# Side-chain edits in a minibinder against a Finegoldia alkaline-shock protein

The target was an alkaline-shock protein from Finegoldia, or possibly one domain of it: MNNKFNNGSVKISNDIISLIAAEACMEVEGVKAIMTPQSEKVNIQKGAQKSVIIEILDNAVNVRAHIEVDSEYNIKDVCYKVQKKIKENIGMMTGLVVINVDVVCEKISI

The starting design was a helical minibinder of 73 residues: DEEDEEEFFELFIKALRLYTKLKKKLAKKKGKKGKKTKELLKRIKEILQEMIMNGGADIEAMEERIEEIMEEA

The site was mostly helical. It combined the target's nonpolar Ile16, Leu19, Ile20, Met92 and Met93 with its acidic Glu23 and Glu27, and the binder faced it with helices 1 and 2. Each variant was made from, and compared with, the best design so far, called the incumbent. Every structure, and every gain, loss or tie described here, was computed rather than measured.

## Leu16Gln

Leu16, in the binder's first helix, lay against the target's Leu19, Glu23 and Met93. Replacing it with glutamine had a negative predicted effect, and the edit was dropped. The variant could not be placed confidently on the target, perhaps because a polar amide suited these largely nonpolar surroundings poorly.

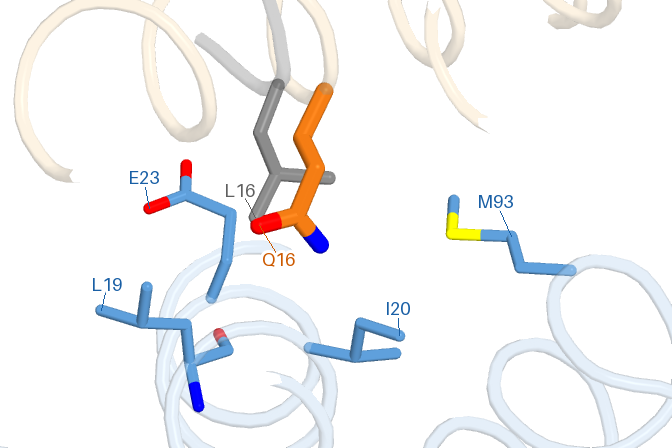
Leu16Gln near target Leu19, Ile20, Glu23 and Met93, with the old side chain gray, the new one orange and target residues blue. In every panel, a dashed line is a polar contact in that particular model; only those that persist from model to model count as bonds in the text.

## Met53Gln

The binder's Met53, in helix 2, had no stable contact with the target. Predicted affinity was essentially unchanged with glutamine, and the incumbent stood. Gln53 made no lasting contact either, which probably explained the tie.

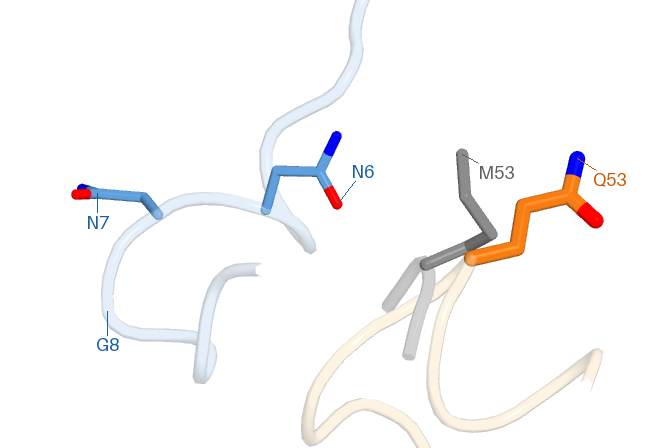
Met53Gln near target Asn6, Asn7 and Gly8.

## Glu5Thr and Leu16Ala

This variant changed the binder's Glu5, which had no regular partner, and Leu16, which rested on target Leu19, Glu23 and Met93. It was predicted to bind worse and was discarded. No reliable pose emerged. Alanine would leave much of leucine's space empty, a plausible cause, although the edits were not separated.

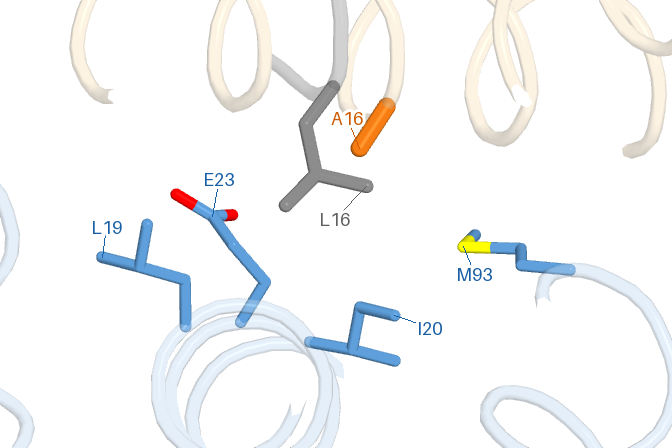
Leu16Ala near target Leu19, Ile20, Glu23 and Met93.

## Phe9Ile and Thr20Asn

In helix 1 of the binder, Phe9 touched target Asp15 and Leu19, while Thr20 touched target Glu27. The calculation favored the double edit, and it became the incumbent.

Ile9 now met target Leu19 and Gln45, and Asn20 stayed against Glu27. Elsewhere, the binder's Arg17, Leu48 and Met53 gained packing against target Glu23, Met93 and Val10, respectively, while its Lys23 lost a salt bridge to Glu27. The helices may have settled more snugly, but neither edit could be credited alone.

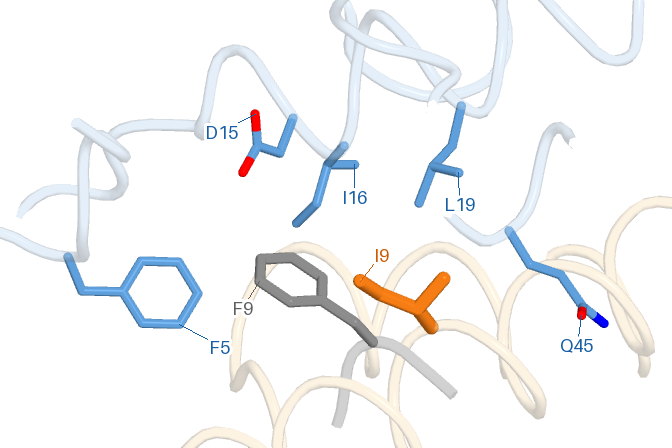
Phe9Ile near target Phe5, Asp15, Ile16, Leu19 and Gln45.

## Tyr19Phe

The binder's Tyr19 leaned on target Met93, and this edit removed its hydroxyl. The predicted effect was neutral, so tyrosine stayed. The phenylalanine ring reached target Met92 as well as Met93, but the added contact brought no evident advantage.

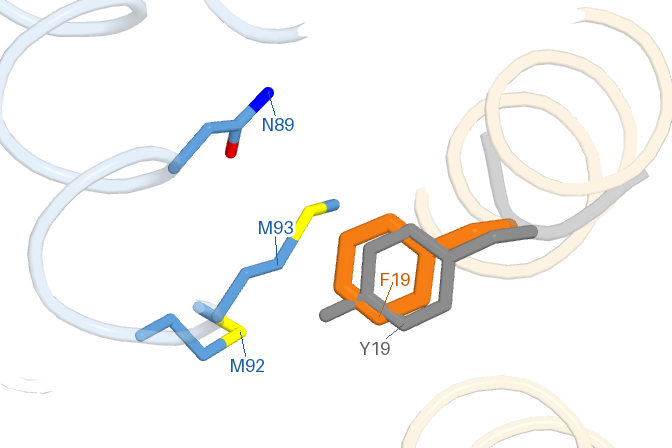
Tyr19Phe near target Asn89, Met92 and Met93.

## Asn20Leu

Leucine replaced the binder's Asn20, which sat against target Glu27. Predicted affinity was lower, and asparagine was retained. Leu20 contacted target Glu23 instead, and the binder's Ile9 lost touch with target Gln45. A purely nonpolar side chain was probably a poor match for this acidic stretch.

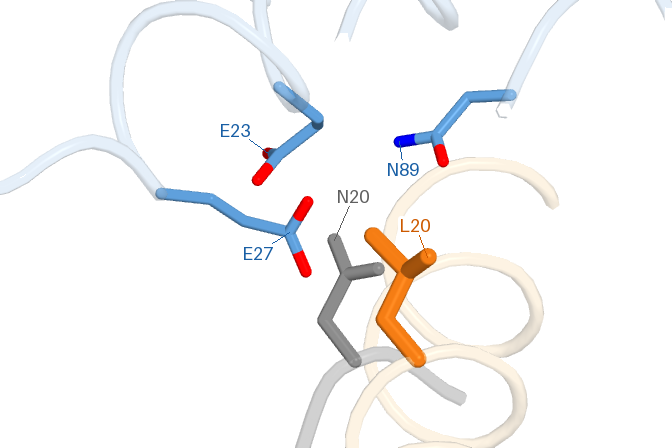
Asn20Leu near target Glu23, Glu27 and Asn89.

## Lys23Met

The binder's Lys23 formed a hydrogen bond to target Asn89 but also lay near the like charge of target Lys85. With methionine there, the design was predicted to bind better and became the incumbent. Met23 had no persistent target contact, suggesting that relief from repulsion outweighed the lost hydrogen bond.

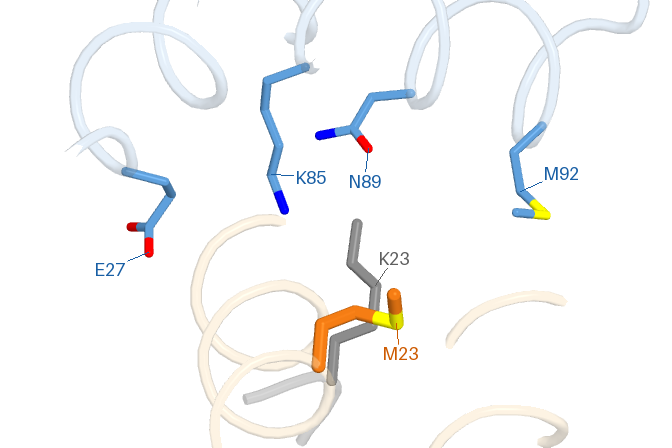
Lys23Met near target Glu27, Lys85, Asn89 and Met92.

## Ile13Glu

Ile13, in the binder's first helix, fitted against target Leu19, Ile44 and Gln45. Glutamate at this position was strongly disfavored by the calculation and was not kept.

The pose shifted, and Glu13 no longer reached target Ile44. The binder's Arg17 lost its packing and salt bridge with target Glu23, which took a hydrogen bond from binder Asn20 instead, and binder Ile52 parted from target Ile12. A carboxylate was likely costly among nonpolar groups and close to an acidic residue.

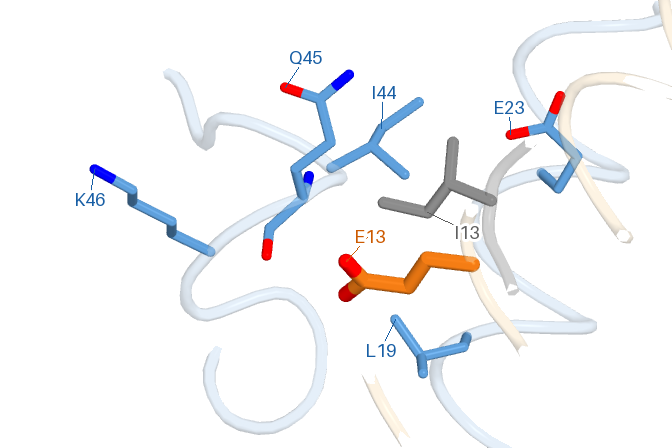
Ile13Glu near target Leu19, Glu23, Ile44, Gln45 and Lys46.

## Arg17Gly and Leu48Lys

The binder's Arg17 lay along target Glu23 and formed a salt bridge with it, while Leu48, in helix 2, touched target Met93. Changing both had a large negative predicted effect, and the variant was rejected. Its position on the target was uncertain. Glycine removed the salt bridge and tends to destabilize helices, whereas lysine put a charge where a nonpolar contact had been; either could have been responsible.

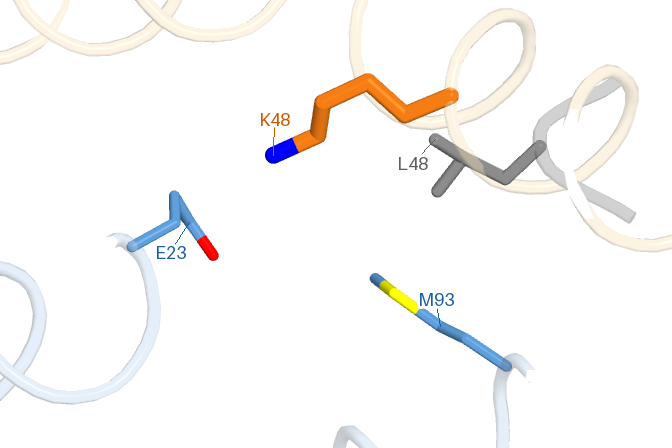
Leu48Lys near target Glu23 and Met93.

## Gln49Arg

In helix 2, the binder's Gln49 hydrogen-bonded to the backbone of target Met92 and rested on Met93. The arginine variant was predicted to bind about as well, leaving the incumbent in place. Arg49 gave up the Met93 contact but preserved the backbone bond, which either side chain could apparently donate.

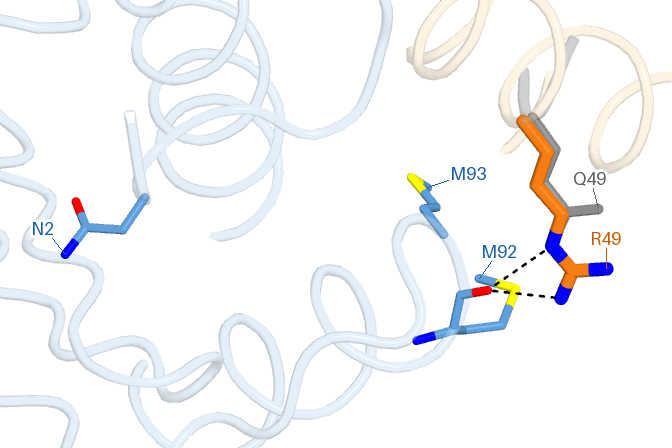
Gln49Arg near target Asn2, Met92 and Met93.

## Ile13Tyr

Tyrosine took the place of binder Ile13, the neighbor of target Leu19, Ile44 and Gln45. The calculation disfavored it, and isoleucine remained.

Tyr13 kept those neighbors and reached target Glu23, to which both it and binder Asn20 formed hydrogen bonds. However, the binder's Arg17 lost its packing and salt bridge with Glu23, and its Phe12 lost target Leu19. The ring seemed too bulky to fit without disturbing nearby residues.

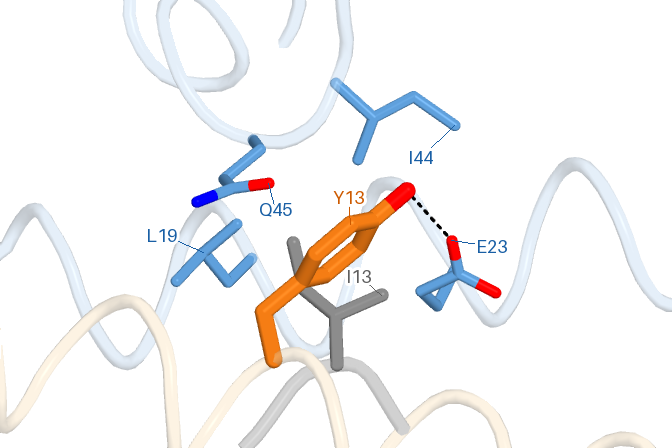
Ile13Tyr near target Leu19, Glu23, Ile44 and Gln45.

## Tyr19Phe alongside Met23

The binder's Tyr19, still against target Met93, was again changed to phenylalanine, now in a design carrying Met23. The predicted effect was positive, and the edit was carried forward. Phe19 touched target Met92 and Met93 just as before, so its contacts did not explain the different result. Met23, one helical turn away, may have made the surroundings more suitable for a nonpolar ring.

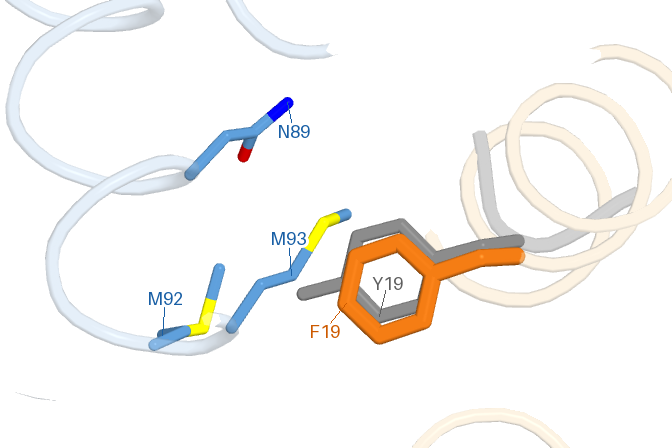
Tyr19Phe near target Asn89, Met92 and Met93.

## Lys24Arg

Lys24 of the binder formed a salt bridge with target Glu27. Arginine gave a higher predicted affinity and joined the incumbent. The same bridge persisted, so no new contact accounted for the gain, although the broad guanidinium group may have paired with the carboxylate more effectively.

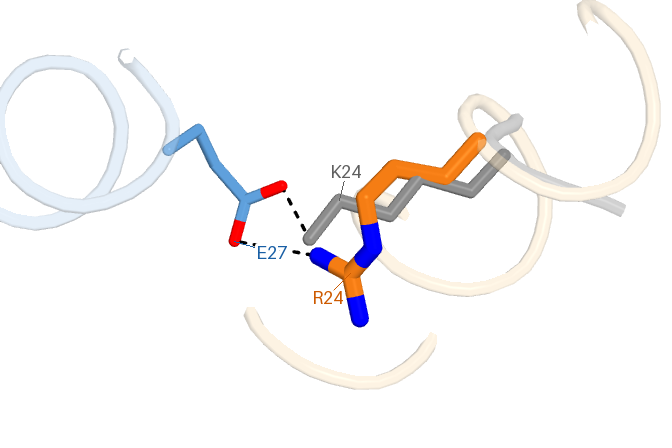
Lys24Arg near target Glu27.

## Ile13Phe

Phenylalanine was substituted for binder Ile13, beside target Leu19, Ile44 and Gln45. The variant was predicted to bind much worse and was set aside. Phe13 retained these contacts and added target Glu23, so lost contacts were not the explanation. As with tyrosine, the ring was probably too large, and here it approached the acid with no hydroxyl to offer.

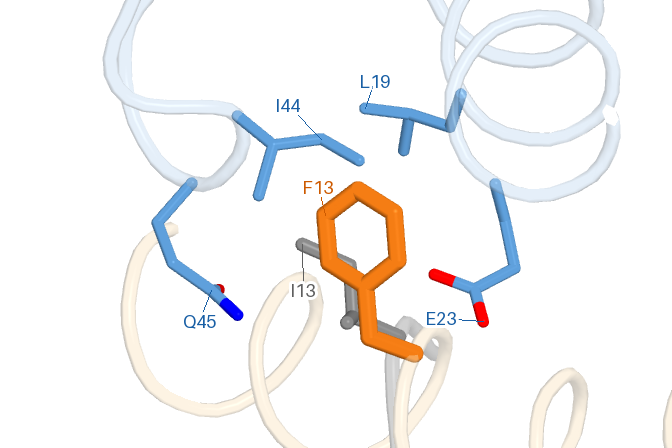
Ile13Phe near target Leu19, Glu23, Ile44 and Gln45.

## Glu10Lys and Ile47Val

The binder's Glu10 only grazed target Gln45, and its Ile47 had no consistent target contact. Together the edits left predicted affinity about level, and neither was adopted. Lys10 settled against Gln45, while Val47 remained unengaged; both positions appeared peripheral.

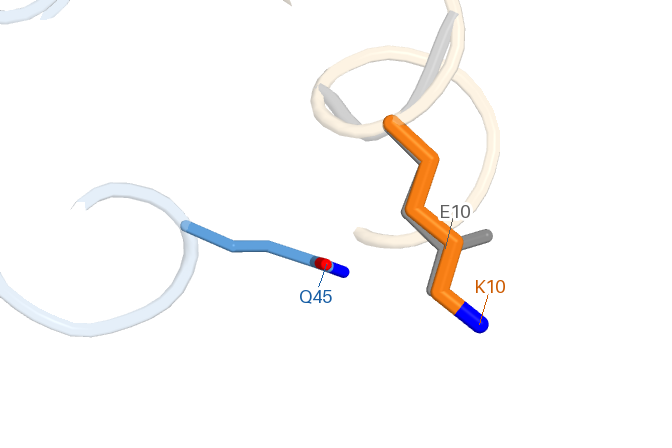
Glu10Lys near target Gln45.

## Glu67Asp

Glu67, in the binder's third helix, made no lasting contact with the target. The calculation was indifferent to aspartate, and the incumbent was unchanged. Asp67 kept the charge and likewise stayed clear of the target, so it presumably had little to influence.

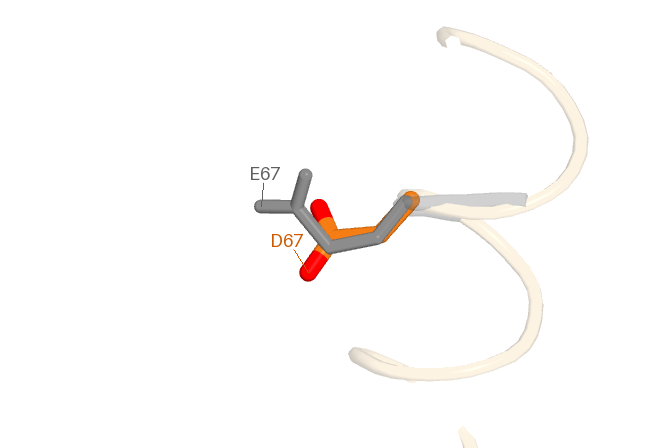
Glu67Asp, with no target residue close enough to be drawn.

## Glu5Ile and Phe12Lys

The binder's Glu5 lay near the like-charged target Asp15, and its Phe12 covered target Ile16, Leu19 and Ile20. Predicted affinity was far lower with the two edits, and both were abandoned. No dependable pose was found. Placing lysine on that hydrophobic patch probably cost more than any relief of repulsion could repay, though neither edit was tested alone.

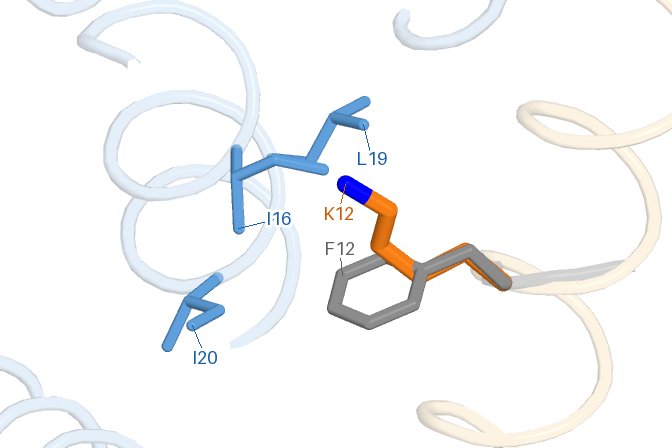
Phe12Lys near target Ile16, Leu19 and Ile20, with the variant laid onto the earlier design's pose.

## Leu16Tyr and Asn20Lys

By this stage, binder Leu16 contacted target Leu19, Ile20, Glu23 and Met93, while binder Asn20 touched target Glu27 and hydrogen-bonded to Asn89. The pair of edits was heavily disfavored by the calculation, and the incumbent held.

Both new residues hydrogen-bonded to target Asn89, and Lys20 formed a salt bridge with Glu27. Yet Tyr16 lost target Leu19, binder Ile13 lost target Ile44, and binder Arg24 lost its own bridge to Glu27. Tyrosine may have crowded the interface, or lysine may have competed with Arg24.

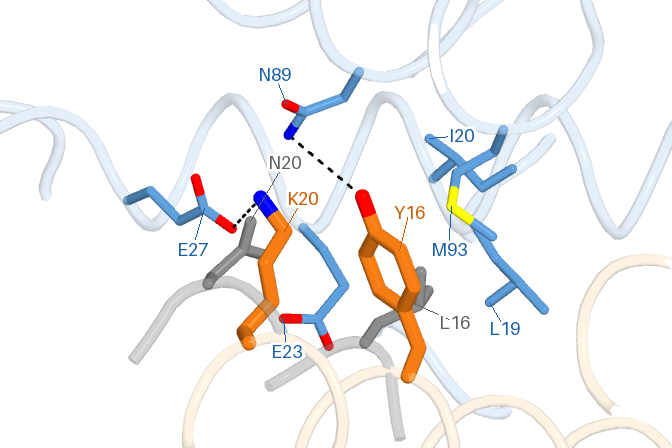
Leu16Tyr and Asn20Lys near target Leu19, Ile20, Glu23, Glu27, Asn89 and Met93.

## Glu39Arg and Lys45Leu

In helix 2 of the binder, Glu39 had no stable target contact and Lys45 merely brushed target Met92. This variant was predicted to bind better and became the incumbent. Leu45 lay against target Met93, as binder Gln49 did once more, while Arg39 found no steady partner. Better nonpolar cover of Met93 was a likely reason, but a contribution from the charge reversal could not be excluded.

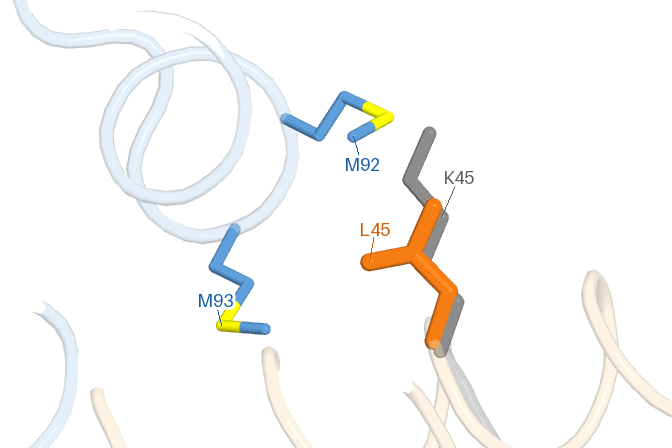
Lys45Leu near target Met92 and Met93.

## The final design

The best design overall carried Phe9Ile, Tyr19Phe, Thr20Asn, Lys23Met, Lys24Arg, Glu39Arg and Lys45Leu. It was predicted to bind far better than the starting design, with a confidently modelled interface.

Its sequence was: DEEDEEEFIELFIKALRLFNKLMRKLAKKKGKKGKKTKRLLKRILEILQEMIMNGGADIEAMEERIEEIMEEA

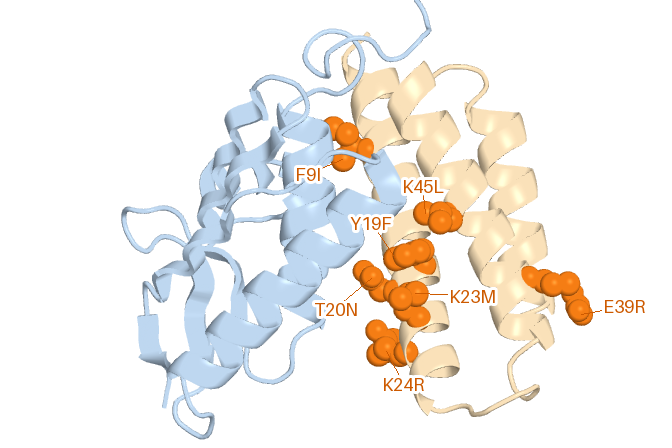
The final complex, with the target pale blue, the binder pale orange and side chains that differ from the start as orange spheres.

## What the predictions favor at this site

The predictions favored a close-fitting nonpolar core. The binder's Phe8, Ile9, Phe12, Ile13 and Leu16 together covered target Ile16, Leu19, Ile20 and Ile44. Isoleucine at binder position 13 was preferred to an acid or an aromatic ring, and every variant lacking Leu16 fared worse. Around target Met92 and Met93, the favored design placed nonpolar Phe19, Met23, Leu45, Leu48 and Ile52, with a hydrogen-bond donor at position 49 for the Met92 backbone.

Beside this core, the calculation favored polar partners: binder Arg17 and Arg24 for target Glu23 and Glu27, and Asn20 rather than leucine near target Glu27 and Asn89. The predictions argued against a positive charge near target Lys85 and, less directly because those edits came in pairs, against lysine at binder positions 12 and 48 or glycine at 17. Added contacts or hydrogen bonds did not help when they came with a poorer fit in the core.